Side-chain changes in a minibinder against a Thiothrix Appr-1-p processing domain

Target, an Appr-1-p processing domain-containing protein from Thiothrix: MIEYRKEGSIFESGAQALVNPVNTVGVMGKGLALEFKNRFFDNFLAYKSACDNSKLKAGDVFVFGNNPLILNAATKGHWRNPSDLRDVEMCLFNIRYEIYDRNISRIAIPALGCGLGGLIWSDVKSMIERILGEVPIPILVFEPI

Starting binder, 63 residues: MKANELFRKYFPFERRRAMREFLERHPRLSIQEGVRLFRREMERKAREFFRSGEGRRRLRRAL

Predicted structure:
Amino acid sequence: MIEYRKEGSIFESGAQALVNPVNTVGVMGKGLALEFKNRFFDNFLAYKSACDNSKLKAGDVFVFGNNPLILNAATKGHWRNPSDLRDVEMCLFNIRYEIYDRNISRIAIPALGCGLGGLIWSDVKSMIERILGEVPIPILVFEPI
Amino acid sequence: MKANELFRKYFPFERRRAMREFLERHPRLSIQEGVRLFRREMERKAREFFRSGEGRRRLRRAL
């Protein structure tokens, strides 16, 4: 069941897994991704290594850590490029696979592609509901400010 | 650690590609059931892979 949040921090959600929107060039330089880098530097190092070895493509999800699990979702390629709704869609399919594959019990998801990525929230919200709406766990979705 | 989990740890992108391809071959399965069956098949395939010379070499490079 999807629960929308208009305020509060994803980092204080209590969720087992947190989704971190990233690019594929290995930079967490602004916004939410920078907060993830500052809080979970080992996650950043692993993510950067995956990017440096060309393992992470737009639409991919890279999972790191434990308590919380961090799902680094590549919503765009180069950080200069806008997000593509198709890449967000693929990220959401991959997030769904990880929920089932890892038996994730509760996950927190930001408004993927809506801040610096430039996507319209209503489009992303509809896509989240279509892909994750029947997943049988609490899904906390943090709306854009 | 089961071979599927070891493979997920060191070859996560290859494993995700394999899962996507598996689900595409079984479109009538629900996602939940498809992932469950994939994990079972992946355990078998990972055991074969890690027994092979190629699998052992690739694991050494990943460590």

The site centred on a helical stretch of the target, R96 to R102, with an adjoining patch around A50, K55 and F62. Binder R8, R15 and R39 formed salt bridges with target D101, and binder R16 paired with E98. Binder M19, L23, I31, Q32 and V35 lay against target Y97 or Y100, while binder F13 covered the adjoining patch.

All structures and outcomes were computed, and no binding was measured. Each mutant was made from and compared with the template, the best design up to that point.

The change R8L made the predicted hold on the target far looser, leaving no reliable pose. In helix 1 of the binder, R8 had bonded to both the carboxylate and the backbone of target D101 and rested against R102. Leucine can supply neither polar bond, which probably explained the loss.

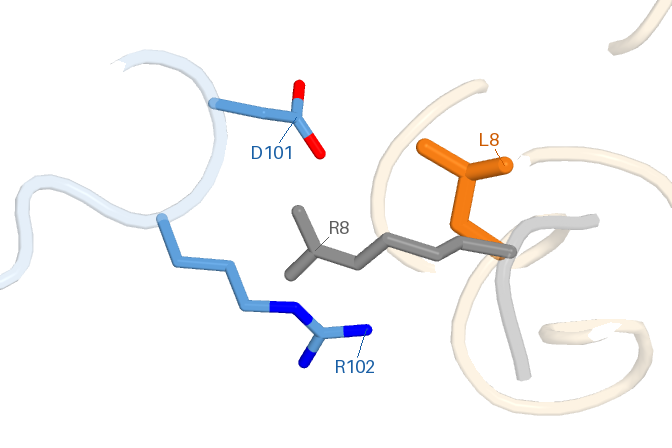
R8L near target D101 and R102, with the old side chain gray, the new one orange and target residues blue. In every panel, a dashed line is a polar contact in that particular model; only those that persist from model to model count as bonds in the text.

With R15Y in helix 2, predicted affinity rose. The salt bridge to target D101 gave way to a hydrogen bond and packing against the same residue. Binder R16 gained contacts with Y97 and D101 while losing its hydrogen bond to the V61 backbone. Tyrosine may have satisfied D101 while easing the crowding of positive charges around it. This mutant became the template.

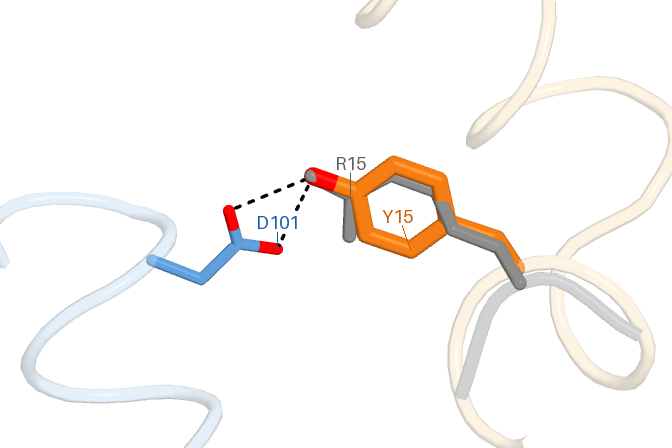
R15Y beside target D101.

Modelled engagement by the Y15D, R16E, R39Y mutant waned sharply, and no dependable pose emerged. All the replaced residues had contacted target D101, and R16 had also paired with E98. Placing acids opposite these acids probably caused repulsion, although the changes were not separated.

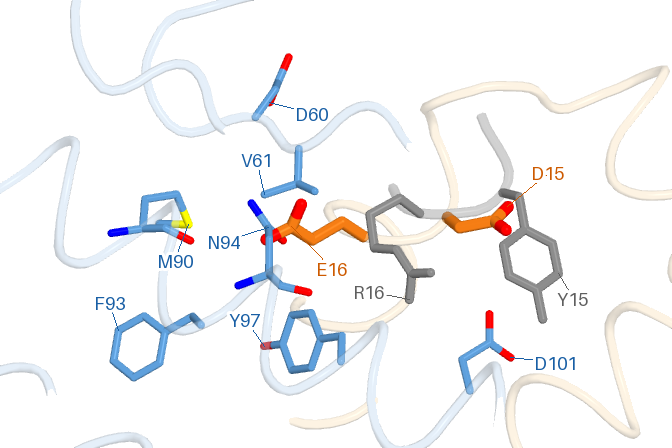
Y15D and R16E laid onto the template's pose, with target residues including Y97 and D101.

The M42F mutant, altered in helix 3, looked like neither a better nor a worse binder in the prediction. Neither side chain made steady contact with the target, and the template was kept.

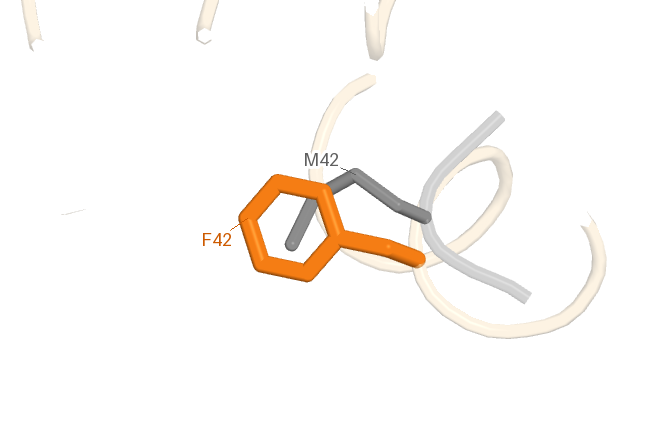
M42F, with no target residue close enough to draw.

When R16V, I31P and L59F were introduced together, predicted binding improved. V16 gave up the arginine's salt bridges and only grazed target E98. In helix 3, I31 had lain on Y97 and Y100, whereas P31 lay on R96 and Y100, and binder V35 now reached Y97. Position 59, in helix 4, stayed clear of the target. The compact proline may have let helix 3 sit more snugly, but no single change could be credited. All three were carried forward.

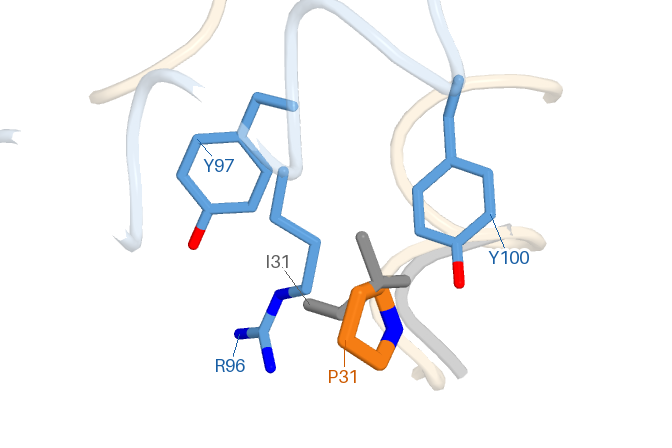
I31P against target R96, Y97 and Y100.

For R8A with E14D, computed binding went down steeply, and the binder had no well-defined placement. E14 had only brushed target K55, whereas R8 had gripped D101. Given the R8L result, loss of the arginine was the likelier cause.

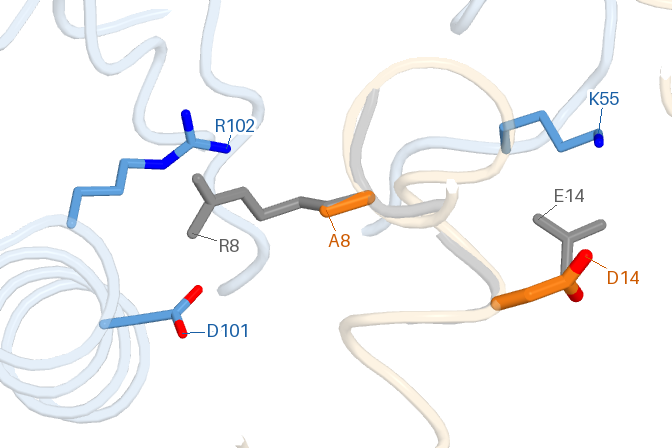
R8A and E14D laid onto the template's pose, near target K55, D101 and R102.

The change M19R, in helix 2, loosened the predicted hold. Arginine kept the methionine's packing on target Y97 and added a hydrogen bond to N94 and a salt bridge to E98. However, the binder shifted, gaining contacts elsewhere while Y15 left D101 and R8 left R102. The new contacts apparently did not make up for those displaced.

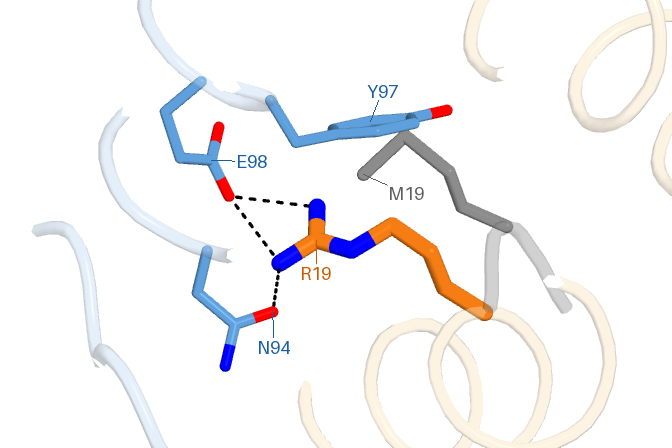
M19R with target N94, Y97 and E98.

With F7Y and M19R together, predicted affinity fell a long way. R19 again lay on target Y97 and paired with E98, and the binder again shifted, separating Y15 from D101. Position 7, in helix 1, had no steady target contact before or after, so the contacts did not clearly account for the larger drop.

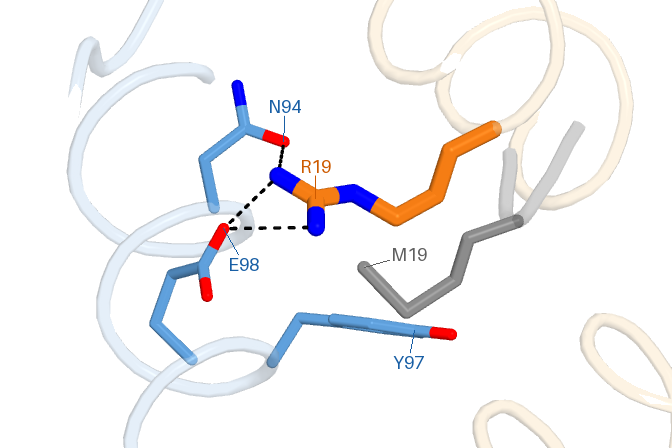
M19R in the F7Y, M19R mutant, near target N94, Y97 and E98.

Modelled engagement by the V35M, R39M mutant weakened greatly, with no credible pose. Binder V35 had nestled among target Y97, Y100 and D101, and R39 had bonded to the side chain and backbone of D101. Methionine may have been too long at 35 and could not replace the charge at 39; either could have been responsible.

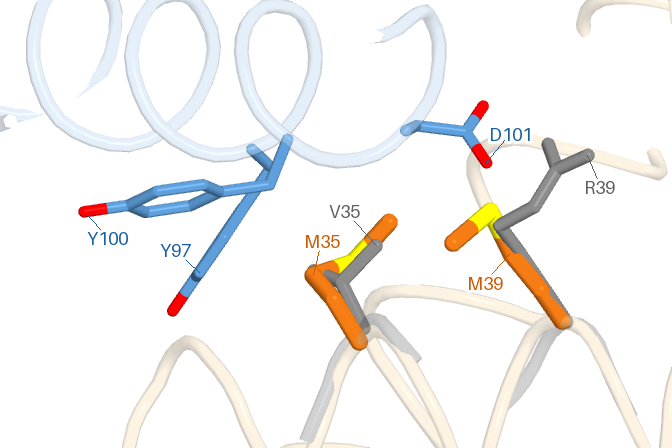
V35M and R39M laid onto the template's pose, with target Y97, Y100 and D101.

The F7Y mutant was predicted to bind about as well as the template. The added hydroxyl found no steady partner on the target, and the change was not retained.

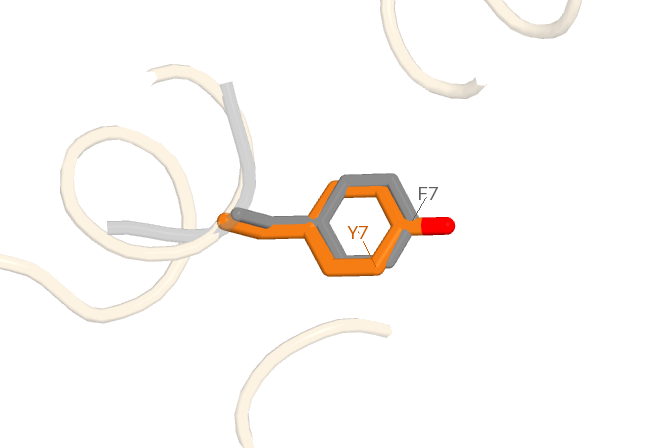
F7Y, with no target residue within drawing range.

When Y15K was introduced, predicted binding declined drastically and the pose became uncertain. The ring and hydroxyl that had met target D101 were gone. Since arginine had supported a pose in the starting binder, positive charge alone was an unlikely explanation. Lysine may have lacked the flat, hydrogen-bonding group that tyrosine and arginine share.

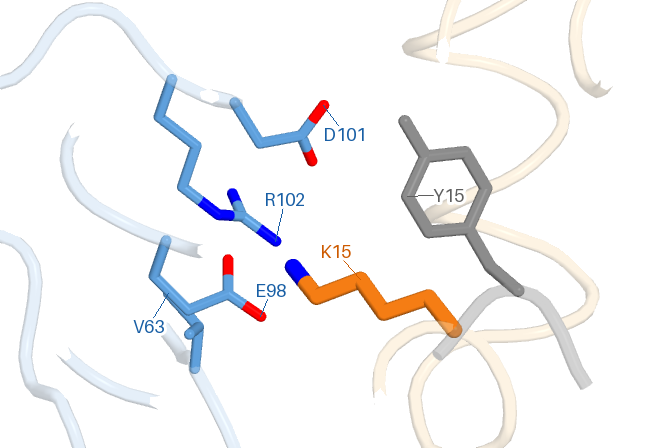
Y15K laid onto the template's pose, near target V63, E98, D101 and R102.

For Q32I with V35K, computed binding dropped heavily, and no reliable complex was obtained. Both original residues had rested on target Y100. A long, charged lysine probably suited the largely aromatic surroundings of V35 poorly, though Q32I may also have contributed.

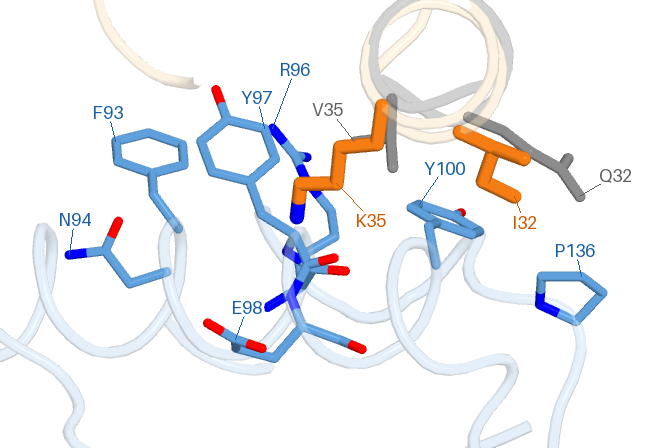
Q32I and V35K laid onto the template's pose, with target residues including Y97 and Y100.

The change R39N left the predicted hold much looser, without a settled pose. Asparagine is neutral and was probably too short to reproduce the arginine's bonds to target D101. As a lone change, it indicated that the remaining D101 contacts could not compensate.

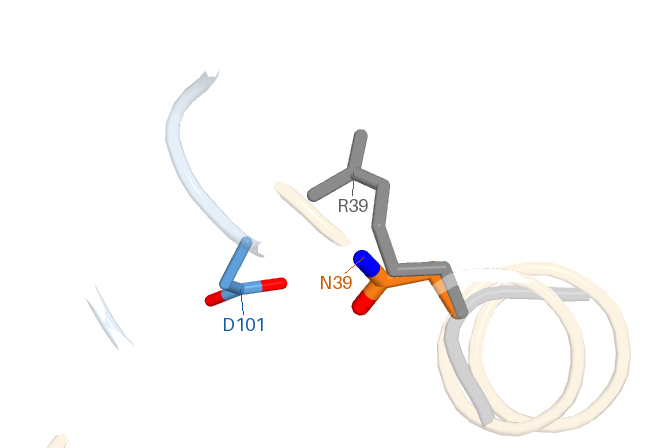
R39N laid onto the template's pose, beside target D101.

With M19R and M42F together, predicted affinity increased. Position 19 traded its packing on target Y97 for salt bridges to E98 and D101, binder P31 gained contact with Y97, and Y15 stayed on D101. F42 still had no steady target contact. M19R alone had been unfavorable and M42F neutral in an earlier template, so the benefit appeared to depend on the pairing. F42 may have adjusted the binder's own packing so that R19 fitted without a shift. This mutant became the template.

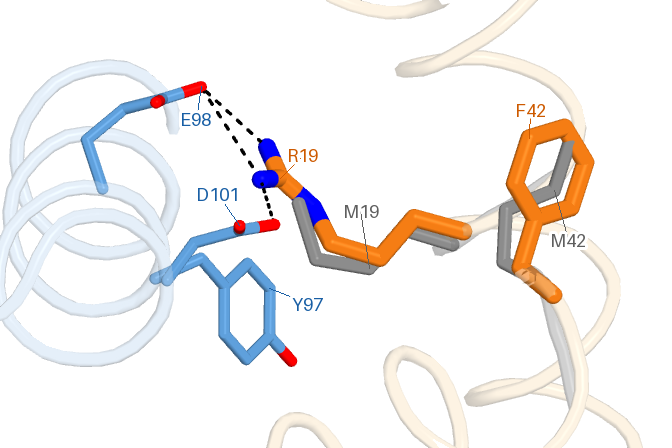
M19R and M42F, with target Y97, E98 and D101.

Modelled engagement by the R8W, L23K, Q32F mutant fell away steeply, leaving no trustworthy pose. Tryptophan removed the R8 salt bridge to target D101, lysine put a charge where L23 had met Y97, and phenylalanine added bulk where Q32 had met Y100. Earlier results suggested that losing R8 could have been enough.

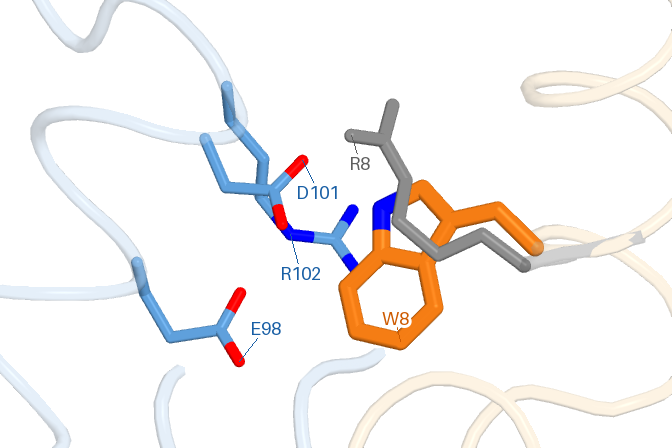
R8W laid onto the template's pose, near target E98, D101 and R102.

The R19Q, V35R, R39F mutant looked like a far worse binder in the prediction, which yielded no definite placement. It removed the charges with which R19 and R39 had held target E98 and D101, and put a large cation between the target tyrosines. The individual effects were not resolved.

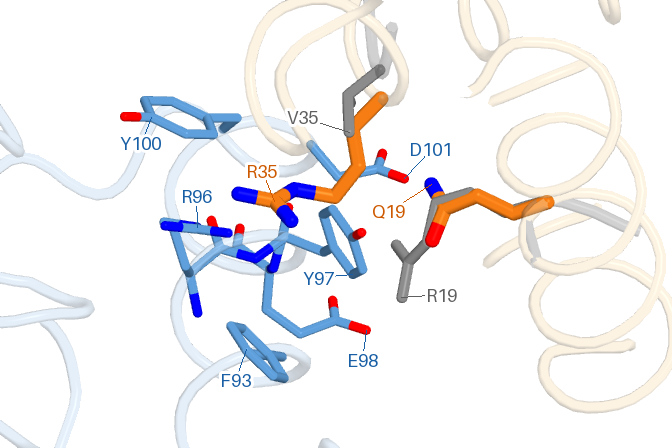
R19Q and V35R laid onto the template's pose, with target residues including Y97, E98, Y100 and D101.

The best design overall carried R15Y, R16V, M19R, I31P, M42F and L59F. It was predicted to bind far better than the starting binder, with a confidently modelled interface.

Final sequence: MKANELFRKYFPFEYVRARREFLERHPRLSPQEGVRLFRREFERKAREFFRSGEGRRRFRRAL

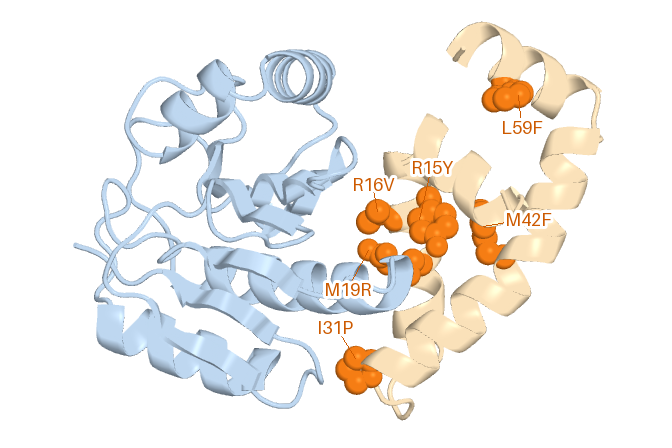
The final complex, with the target pale blue, the binder pale orange and side chains that differ from the start as orange spheres.

The predictions favored a binder that surrounded target D101, with arginines at 8 and 39 bonding to its carboxylate and backbone and a tyrosine at 15 adding a hydrogen bond and packing. Arginine at 19 bridged E98 and D101 but was favored only alongside F42. Target Y97 and Y100 were best served by the uncharged, modestly sized binder residues L23, P31, Q32 and V35, although these preferences rested on combined changes. Binder F13 covered target A50, K55 and F62 in the final design and was never varied.

The predictions argued against replacing R8 or R39, placing lysine at 15, or adding contacts that pulled Y15 away from D101. Less certainly, they also disfavored acids facing target E98 and D101, and long or charged side chains at binder position 35.